Biochemist: The target is a RelE/ParE family type II toxin from Alphaproteobacteria: MTRALKFRPAARRNVKRLAVFLGEAPESIADALIRKLENETDRLRRTPFIGRPLRDTPLREWITRYGRSAYVIRYTVSDKAVTIVRLWHGKENRPR

The starting nanobody, numbered sequentially rather than by an antibody scheme, is: EVQLVESGGGLVQAGGSLRLSCVASGINLEDSFVAWYRQPPGNERDWVATIIGEDTFYADSVKGRFTVSRDNAKNTLYLQMNSLEPEDTATYYCWDEEFNIWGQGTLVTVSS

In silico complex, binder last:
């Protein structure tokens, strides 16, 4: 049985923030980034333990690149789901 | 402004139980990543438990003894602690991941 893929509300807000962050980018580049992130989150659903575990939390992080930028996907894994908790551009500050 | 306020700590004998509360304001716990941590005397803070949506996660040292839960109507996170051991003695904090906000903590002392 494949785990479900869930997005927390904060992760949905992060997608909106990433779109604003890219607001001067050509639309074709923004669309390609969205497809890349969709593919990476689906990959995490199938192979959830490839992200590095964060010390003293149930969180994992997977870092992916698109163009010259890095993007961070922070997520959890349970028996039934992979839950995307947050996404950042690599230049953003994020809580430890 | 985001605030987290812990309560429910106290002195309890080994083998006993306590229920901690963390009341949140300025954030909606149903939509948030909020977790329980503890800091034993003279030691670093350690993660204890968290709830995300309907999924729960526990540190190995507390699995089977502690239960985390959330009451969305009261915007409150709970930690039910059973079969307490002296090594569970610590100040217990709740923490919000999005804003990196900590509560003031509530002290739990487990006596032999």
């Amino acid at each position: 049985m494949t785990r479900a893929l869930k997005f927390r509300p904060a992760a949905r807000r992060n997608v909106k923030r990433l779109a604003v962050f890219l607001g001067e980018a050509p639309e074709s580049i923004a669309d390609a980034l969205i497809r890349k992130l969709e593919n990476e989150t689906d990959r995490l659903r199938r192979t959830p333990f490839i992200g590095r575990p964060l010390r003293d939390t149930p969180l994992r992080e997977w870092i992916t690149r698109y163009g010259r930028s890095a993007y961070v996907i922070r997520y959890t894994v349970s028996d039934k789901a992979v839950t995307i908790v947050r996404l950042w551009h690599g230049k953003e500050n994020r809580p430890r | 402004e985001v605030q987290l306020v812990e309560s429910g700590g106290g002195l309890v004998q080994a083998g006993g139980s306590l229920r901690l509360s963390c009341v949140a304001s300025g954030i909606n716990l149903e939509d948030s990543f909020v977790a329980w941590y503890r800091q034993p005397p003279g030691n670093e803070r350690d993660w204890v438990a968290t709830i995300i949506g309907e999924d729960t996660f526990y540190a190995d040292s507390v699995k089977g003894r502690f239960t985390v839960s959330r009451d969305n109507a009261k915007n409150t996170l709970y930690l039910q602690m059973n079969s307490l051991e002296p090594e569970d003695t610590a100040t217990y904090y709740c923490w919000d991941e999005e804003f990196n906000i900590w509560g003031q903590g509530t002290l739990v002392t487990v006596s032999s």

Where does it sit?

Structural biologist: Across the target's strand residues Thr76, Val85 and Arg86, loop residues Arg8 and Asp56 to Leu59, and helical Pro9 and Arg13. All structures and binding effects here come from prediction, not measurement.

Biochemist: Take I52L+F57T. In the binder's CDR2, Ile52 packs against target Arg8 and Thr76, and Phe57 against Pro58, Thr76, Val77 and Ser78. Is this mutant predicted to bind worse?

Structural biologist: Yes, far worse, with no reliable pose. Losing the broad phenyl ring may contribute, but the substitutions can't be separated.

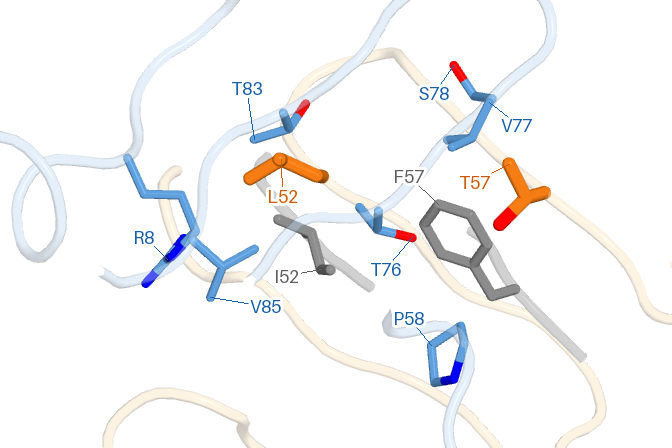
I52L+F57T near target Arg8, Pro58 and Thr76, with old side chains gray, new ones orange and target residues blue. These views use one predicted model apiece and draw its polar contacts as dashes; some don't hold up in repeat predictions, and the text doesn't count them.

Biochemist: In D31T+F57Y+E97N, CDR1's Asp31 starts against target Pro9, and CDR3's Glu97 salt-bridges target Arg74 and Arg86. Does the modelled grip hold?

Structural biologist: No, it is much weaker, without a dependable placement. Position 57 stays aromatic, but two acids disappear beside an arginine-rich surface, a plausible cost.

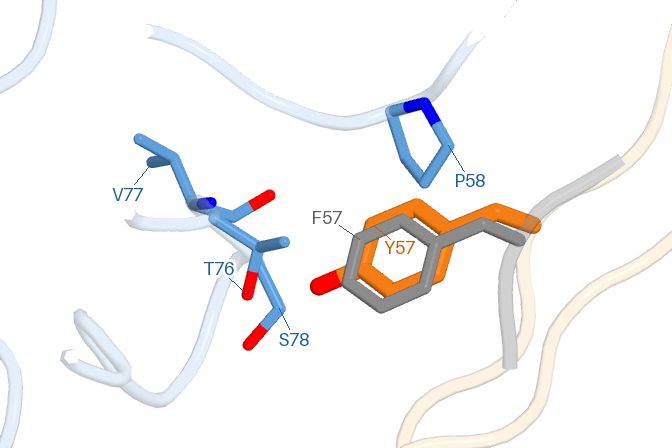
F57Y beside target Pro58, Thr76, Val77 and Ser78.

Biochemist: Which way does predicted binding move with D31W+F57H+E97Y, at those same positions?

Structural biologist: Sharply downward, and the pose is uncertain. The same acids go, this time for bulky rings that may also crowd the interface.

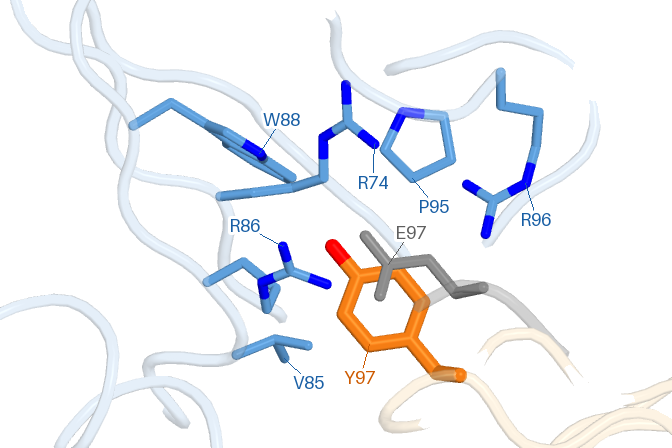
E97Y near target Arg74, Arg86 and Trp88.

Biochemist: Binder Ser32 grazes target Arg8, Ile52 rests on it, and Asp55 hydrogen-bonds to target Ser78. How would you classify S32V+I52F+D55S?

Structural biologist: Strongly affinity-reducing in the prediction. With no trustworthy pose, contacts can't say why.

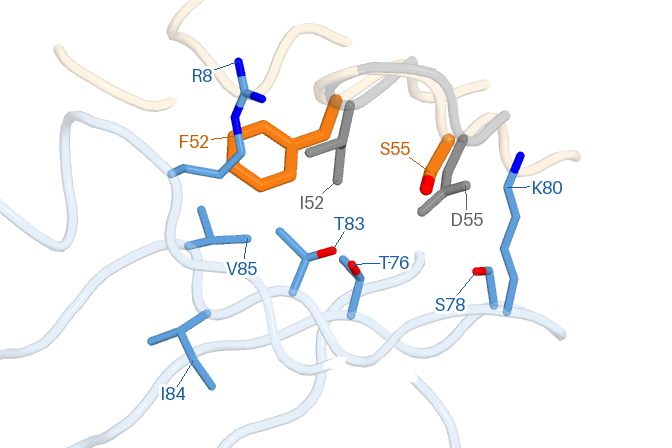
I52F and D55S, overlaid on the earlier pose, near target Arg8, Thr76 and Ser78.

Biochemist: S32R+F33D+E98D also changes binder Phe33, which lies on target Pro58, Leu59 and Val85, and Glu98, which pairs with target Arg13. Is computed binding worse?

Structural biologist: No, better, and this becomes the running best. Asp33 salt-bridges target Arg8, Asp98 pairs with both Arg13 and Arg86, and Arg32 only brushes Arg8. Binder Ile52 gains target Val85, while the binder's Glu30, Asp31 and Glu97 lose Arg8, Pro9 and Arg74 respectively. The new charge pairs probably outweigh those losses.

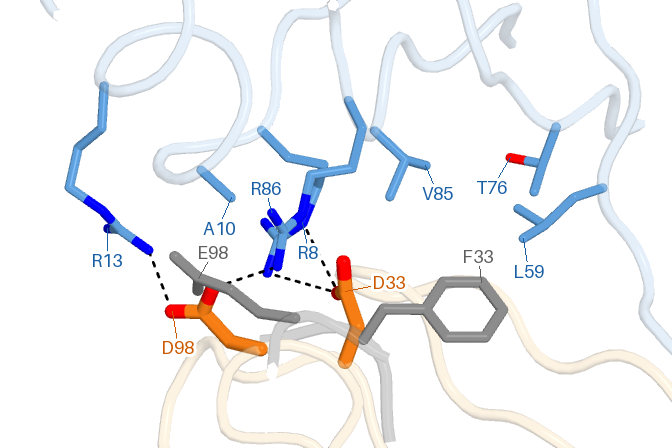
F33D and E98D with target Arg8, Arg13, Val85 and Arg86.

Biochemist: I52Y+E54Q+D98E changes Ile52, now on target Arg8, Thr76 and Val85; Glu54, which has no steady partner; and that doubly paired Asp98. Is it expected to hold on as well?

Structural biologist: Yes, even better, so it is the new running best. Tyr52 covers target Pro58, Leu59, Thr76 and Val85, perhaps replacing the packing Phe33 once supplied. Gln54 stays free, and Glu98 touches target Ala10 and pairs with Arg13. The gain comes despite binder Arg32 nearing Arg13, Asp55 losing its Ser78 hydrogen bond and Glu97 losing its Arg86 salt bridge.

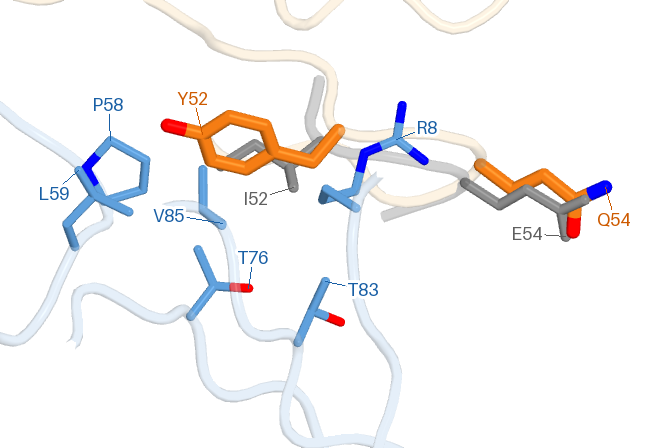
I52Y and E54Q near target Pro58, Leu59, Thr76 and Val85.

Biochemist: Binder Asp31 now has a backbone hydrogen bond with target Arg8, Asp55 skims Lys6 and Thr83, and Phe57 covers Pro58 and Thr76. Where does D31Y+D55Q+F57E take predicted binding?

Structural biologist: Far down, with no settled pose. Glutamate is probably a poor substitute for a ring against proline, though two other acids also go.

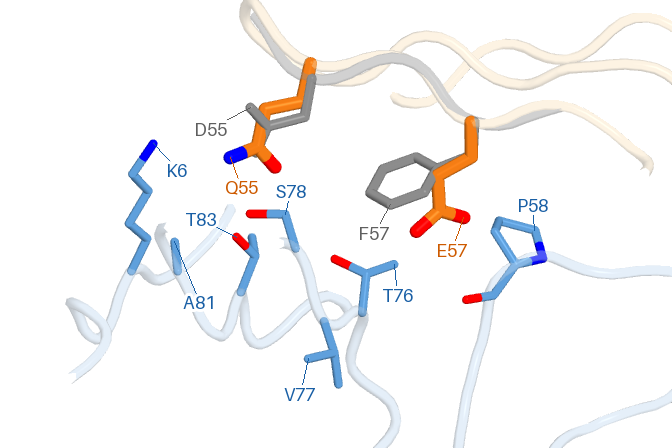
F57E and D55Q, overlaid on the earlier pose, near target Lys6, Pro58 and Thr76.

Biochemist: And how does Y52F+G53V classify? Tyr52 covers the patch around target Leu59, and binder Gly53 just reaches Arg8.

Structural biologist: As heavily affinity-reducing by computation, and the placement is unreliable. The hydroxyl may matter, or valine may not fit where glycine does.

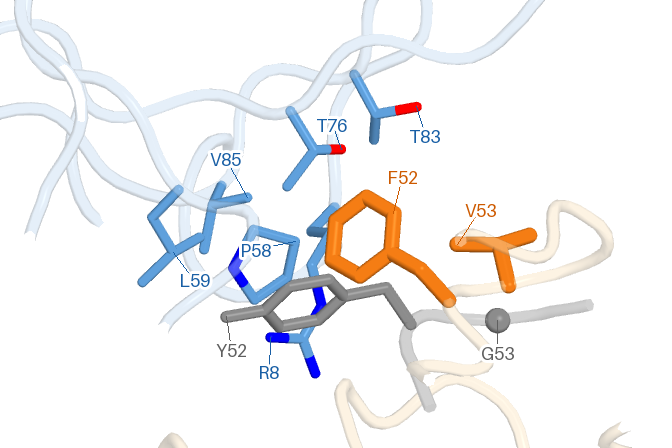
Y52F+G53V near target Arg8, Leu59 and Val85.

Biochemist: R32S+D33F+D55E changes Arg32 beside target Arg13, Asp33 paired with Arg8, and Asp55 near Lys6. Is it predicted to be worse?

Structural biologist: Yes, by far, and no convincing pose emerges. Restoring Phe33 removes a salt bridge, and its ring may now compete with binder Tyr52 for the same patch.

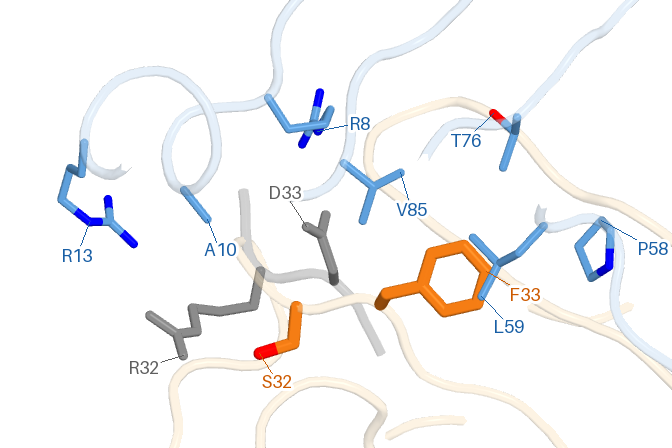
D33F and R32S near target Arg8, Arg13 and Leu59.

Biochemist: R32S+T50R+Y52S changes Arg32 again, plus Thr50 and Tyr52, which both lie against target Pro58. Does modelled binding hold up?

Structural biologist: No, it falls greatly, leaving the pose undefined. Serine can't cover what tyrosine does, and Arg50 would put a long, charged chain against a nonpolar patch.

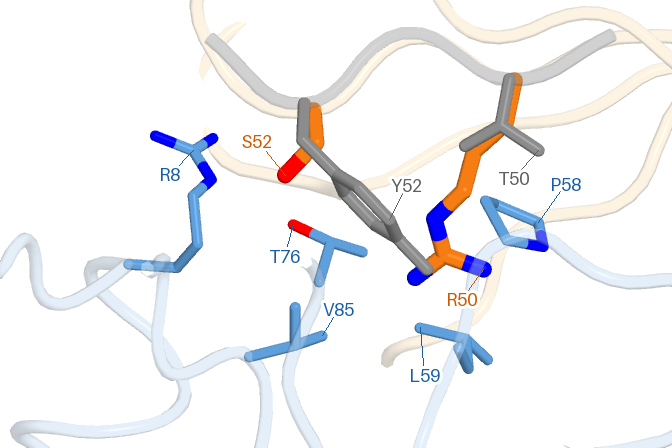
Y52S and T50R near target Pro58, Leu59 and Val85.

Biochemist: Which direction is predicted for D33Y+E98W? Binder Asp33 pairs with target Arg8, and Glu98 with Arg13.

Structural biologist: Steeply downward, with no credible pose. Neither ring can make a salt bridge, which is the likely reason.

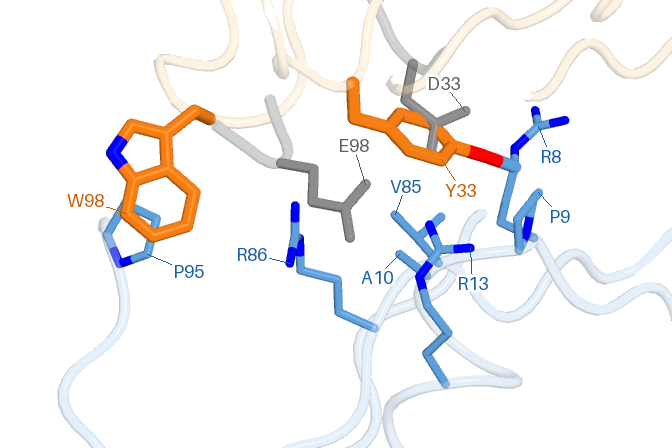
D33Y+E98W near target Arg8, Arg13 and Arg86.

Biochemist: Classify D31L+Y52N+E98D. The old residues meet target Arg8, the Leu59 patch and Arg13, respectively.

Structural biologist: Markedly affinity-reducing, as modelled, with no secure placement. Asp98 appears in an earlier improvement, so I suspect the other substitutions more.

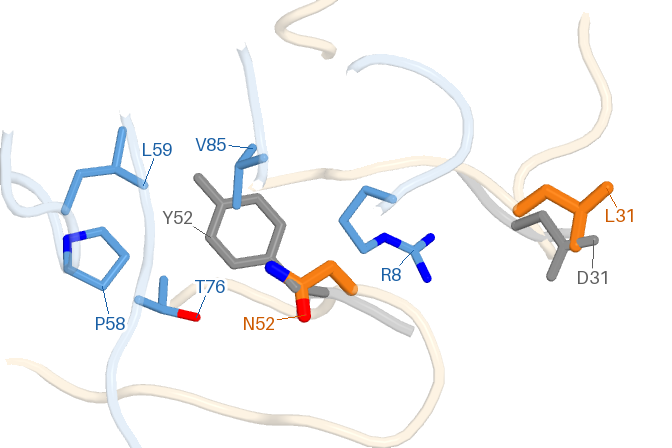
Y52N and D31L, overlaid on the earlier pose, near target Arg8, Leu59 and Val85.

Biochemist: D31E+G53S alters two binder residues next to target Arg8. Is computed binding worse than the running best's?

Structural biologist: Yes, much worse, and the pose is doubtful. Charge is preserved, so side-chain length at 31 or glycine's backbone freedom at 53 may matter.

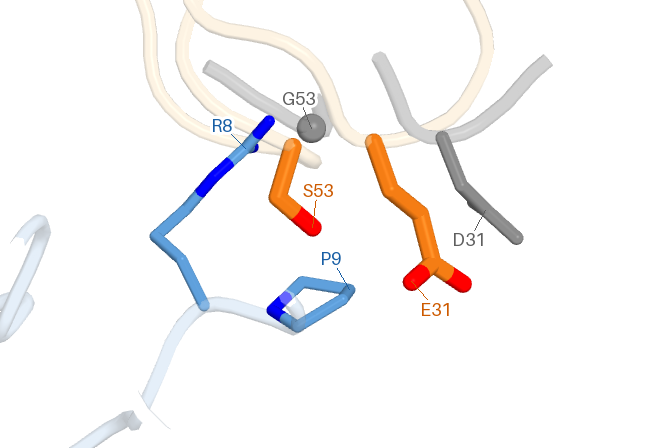
D31E+G53S beside target Arg8 and Pro9.

Biochemist: D33Y+D55Y+E97T replaces the Arg8 partner Asp33, the lightly touching Asp55, and Glu97, which now only grazes target Leu59, Val85 and Arg86. Is the expected hold as good?

Structural biologist: No, far poorer, without a believable pose. Removing three acids plausibly weakens attraction to this basic surface.

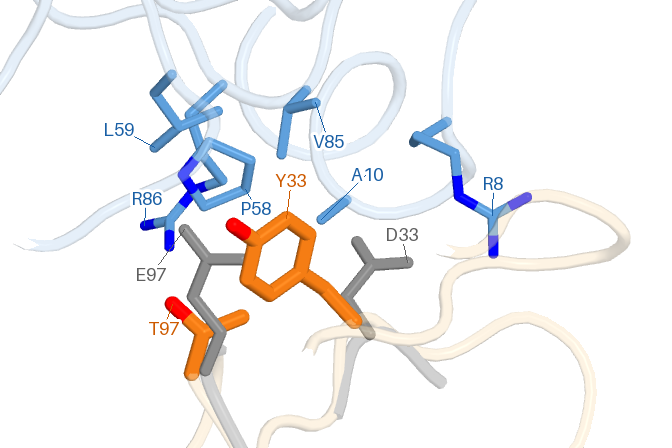
D33Y and E97T, overlaid on the earlier pose, near target Arg8, Val85 and Arg86.

Biochemist: Where does D33W+F57L+E97Y move predicted binding? It changes two of those acids, plus Phe57 on target Pro58 and Thr76.

Structural biologist: A long way down, with the placement unresolved. Added hydrophobic bulk apparently can't compensate for the lost charges and phenyl ring.

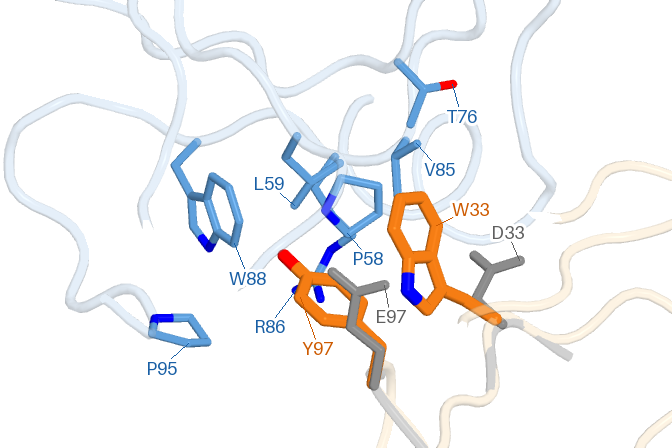
D33W and E97Y near target Leu59, Val85 and Arg86.

Biochemist: How does L29A+E98D classify? Binder Leu29 has no steady target contact, while Glu98 meets target Ala10 and Arg13.

Structural biologist: Affinity-enhancing in the prediction, and it becomes the running best. Asp98 pairs with target Arg86 instead. Binder Asp31 gains a salt bridge to Arg8, Asp33 adds one to Arg86, Glu97 packs against Arg86, and Arg32 no longer crowds Arg13. Ala29 makes no steady contact but might reshape CDR1, so either substitution could be behind this richer charge network.

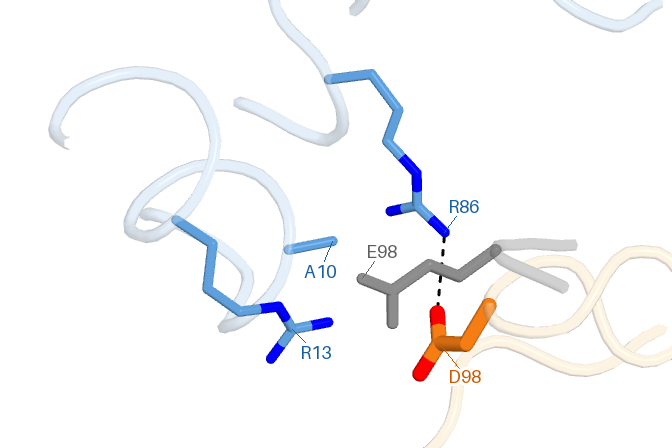
E98D near target Ala10, Arg13 and Arg86.

Biochemist: D33F+Y52N+N100D changes Asp33, now bridging target Arg8 and Arg86; Tyr52, on Leu59, Thr76 and Val85; and Asn100, which skims Pro95. Is it predicted to bind worse?

Structural biologist: Yes, far worse. Phe33 packs against target Thr76 and Val85 but loses both salt bridges, Asn52 makes only glancing contacts, and Asp100 still skims Pro95. Binder Asp55 trades target Lys6 for Ser78, Phe57 gains Val77, and Tyr37 loses its hydrogen bond to the target's Asp56 backbone. The new packing seemingly can't replace the lost charge pairs and tyrosine.

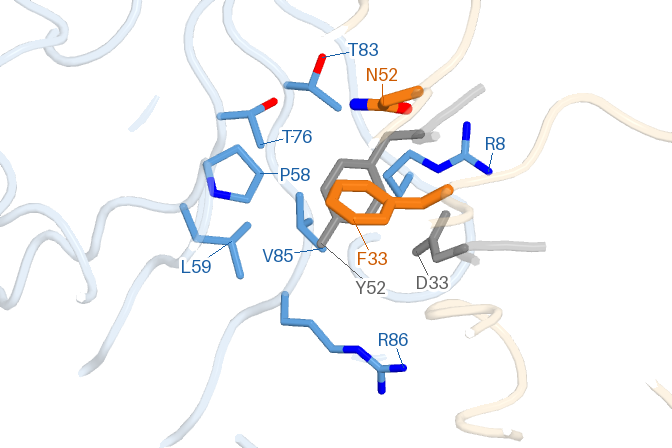
D33F and Y52N near target Arg8, Thr76, Val85 and Arg86.

Biochemist: Which design is best overall?

Structural biologist: The one carrying L29A+S32R+F33D+I52Y+E54Q+E98D, predicted to bind far better than the start, with a confidently modelled interface: EVQLVESGGGLVQAGGSLRLSCVASGINAEDRDVAWYRQPPGNERDWVATIYGQDTFYADSVKGRFTVSRDNAKNTLYLQMNSLEPEDTATYYCWDEDFNIWGQGTLVTVSS

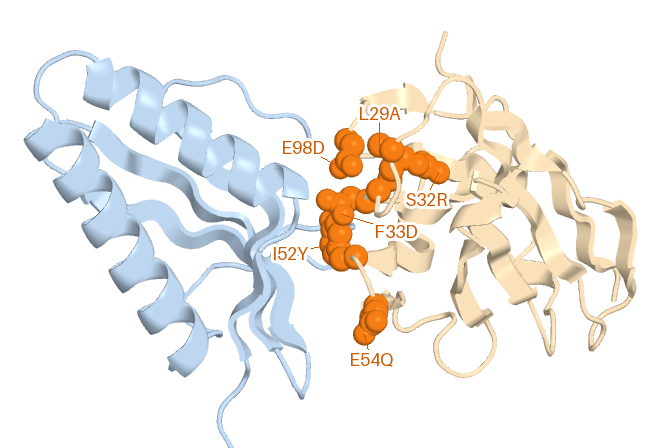
The whole final complex, with the target pale blue, the binder pale orange and side chains differing from the start as orange spheres.

Biochemist: So what does this target want from a binder?

Structural biologist: The predictions favor short acids facing its basic residues: binder Asp31 and Asp33 at target Arg8, Asp33 and Asp98 at Arg86, and Asp55 at Lys6. Binder Glu97 also packs against Arg86, and position 98 can take glutamate.

Alongside those, they favor aromatic cover: binder Tyr52 on target Leu59, Thr76 and Val85, and Phe57 on Pro58 and Thr76. Binder Thr50 adds packing on Pro58, while framework Trp47 covers target Asp56 to Pro58 and Tyr37 hydrogen-bonds to the Asp56 backbone.

They disfavor swapping the acids for rings, shrinking Tyr52, or replacing Asp31, Gly53 or Phe57. Every mutant combines substitutions, though, so these position-by-position preferences remain inferences.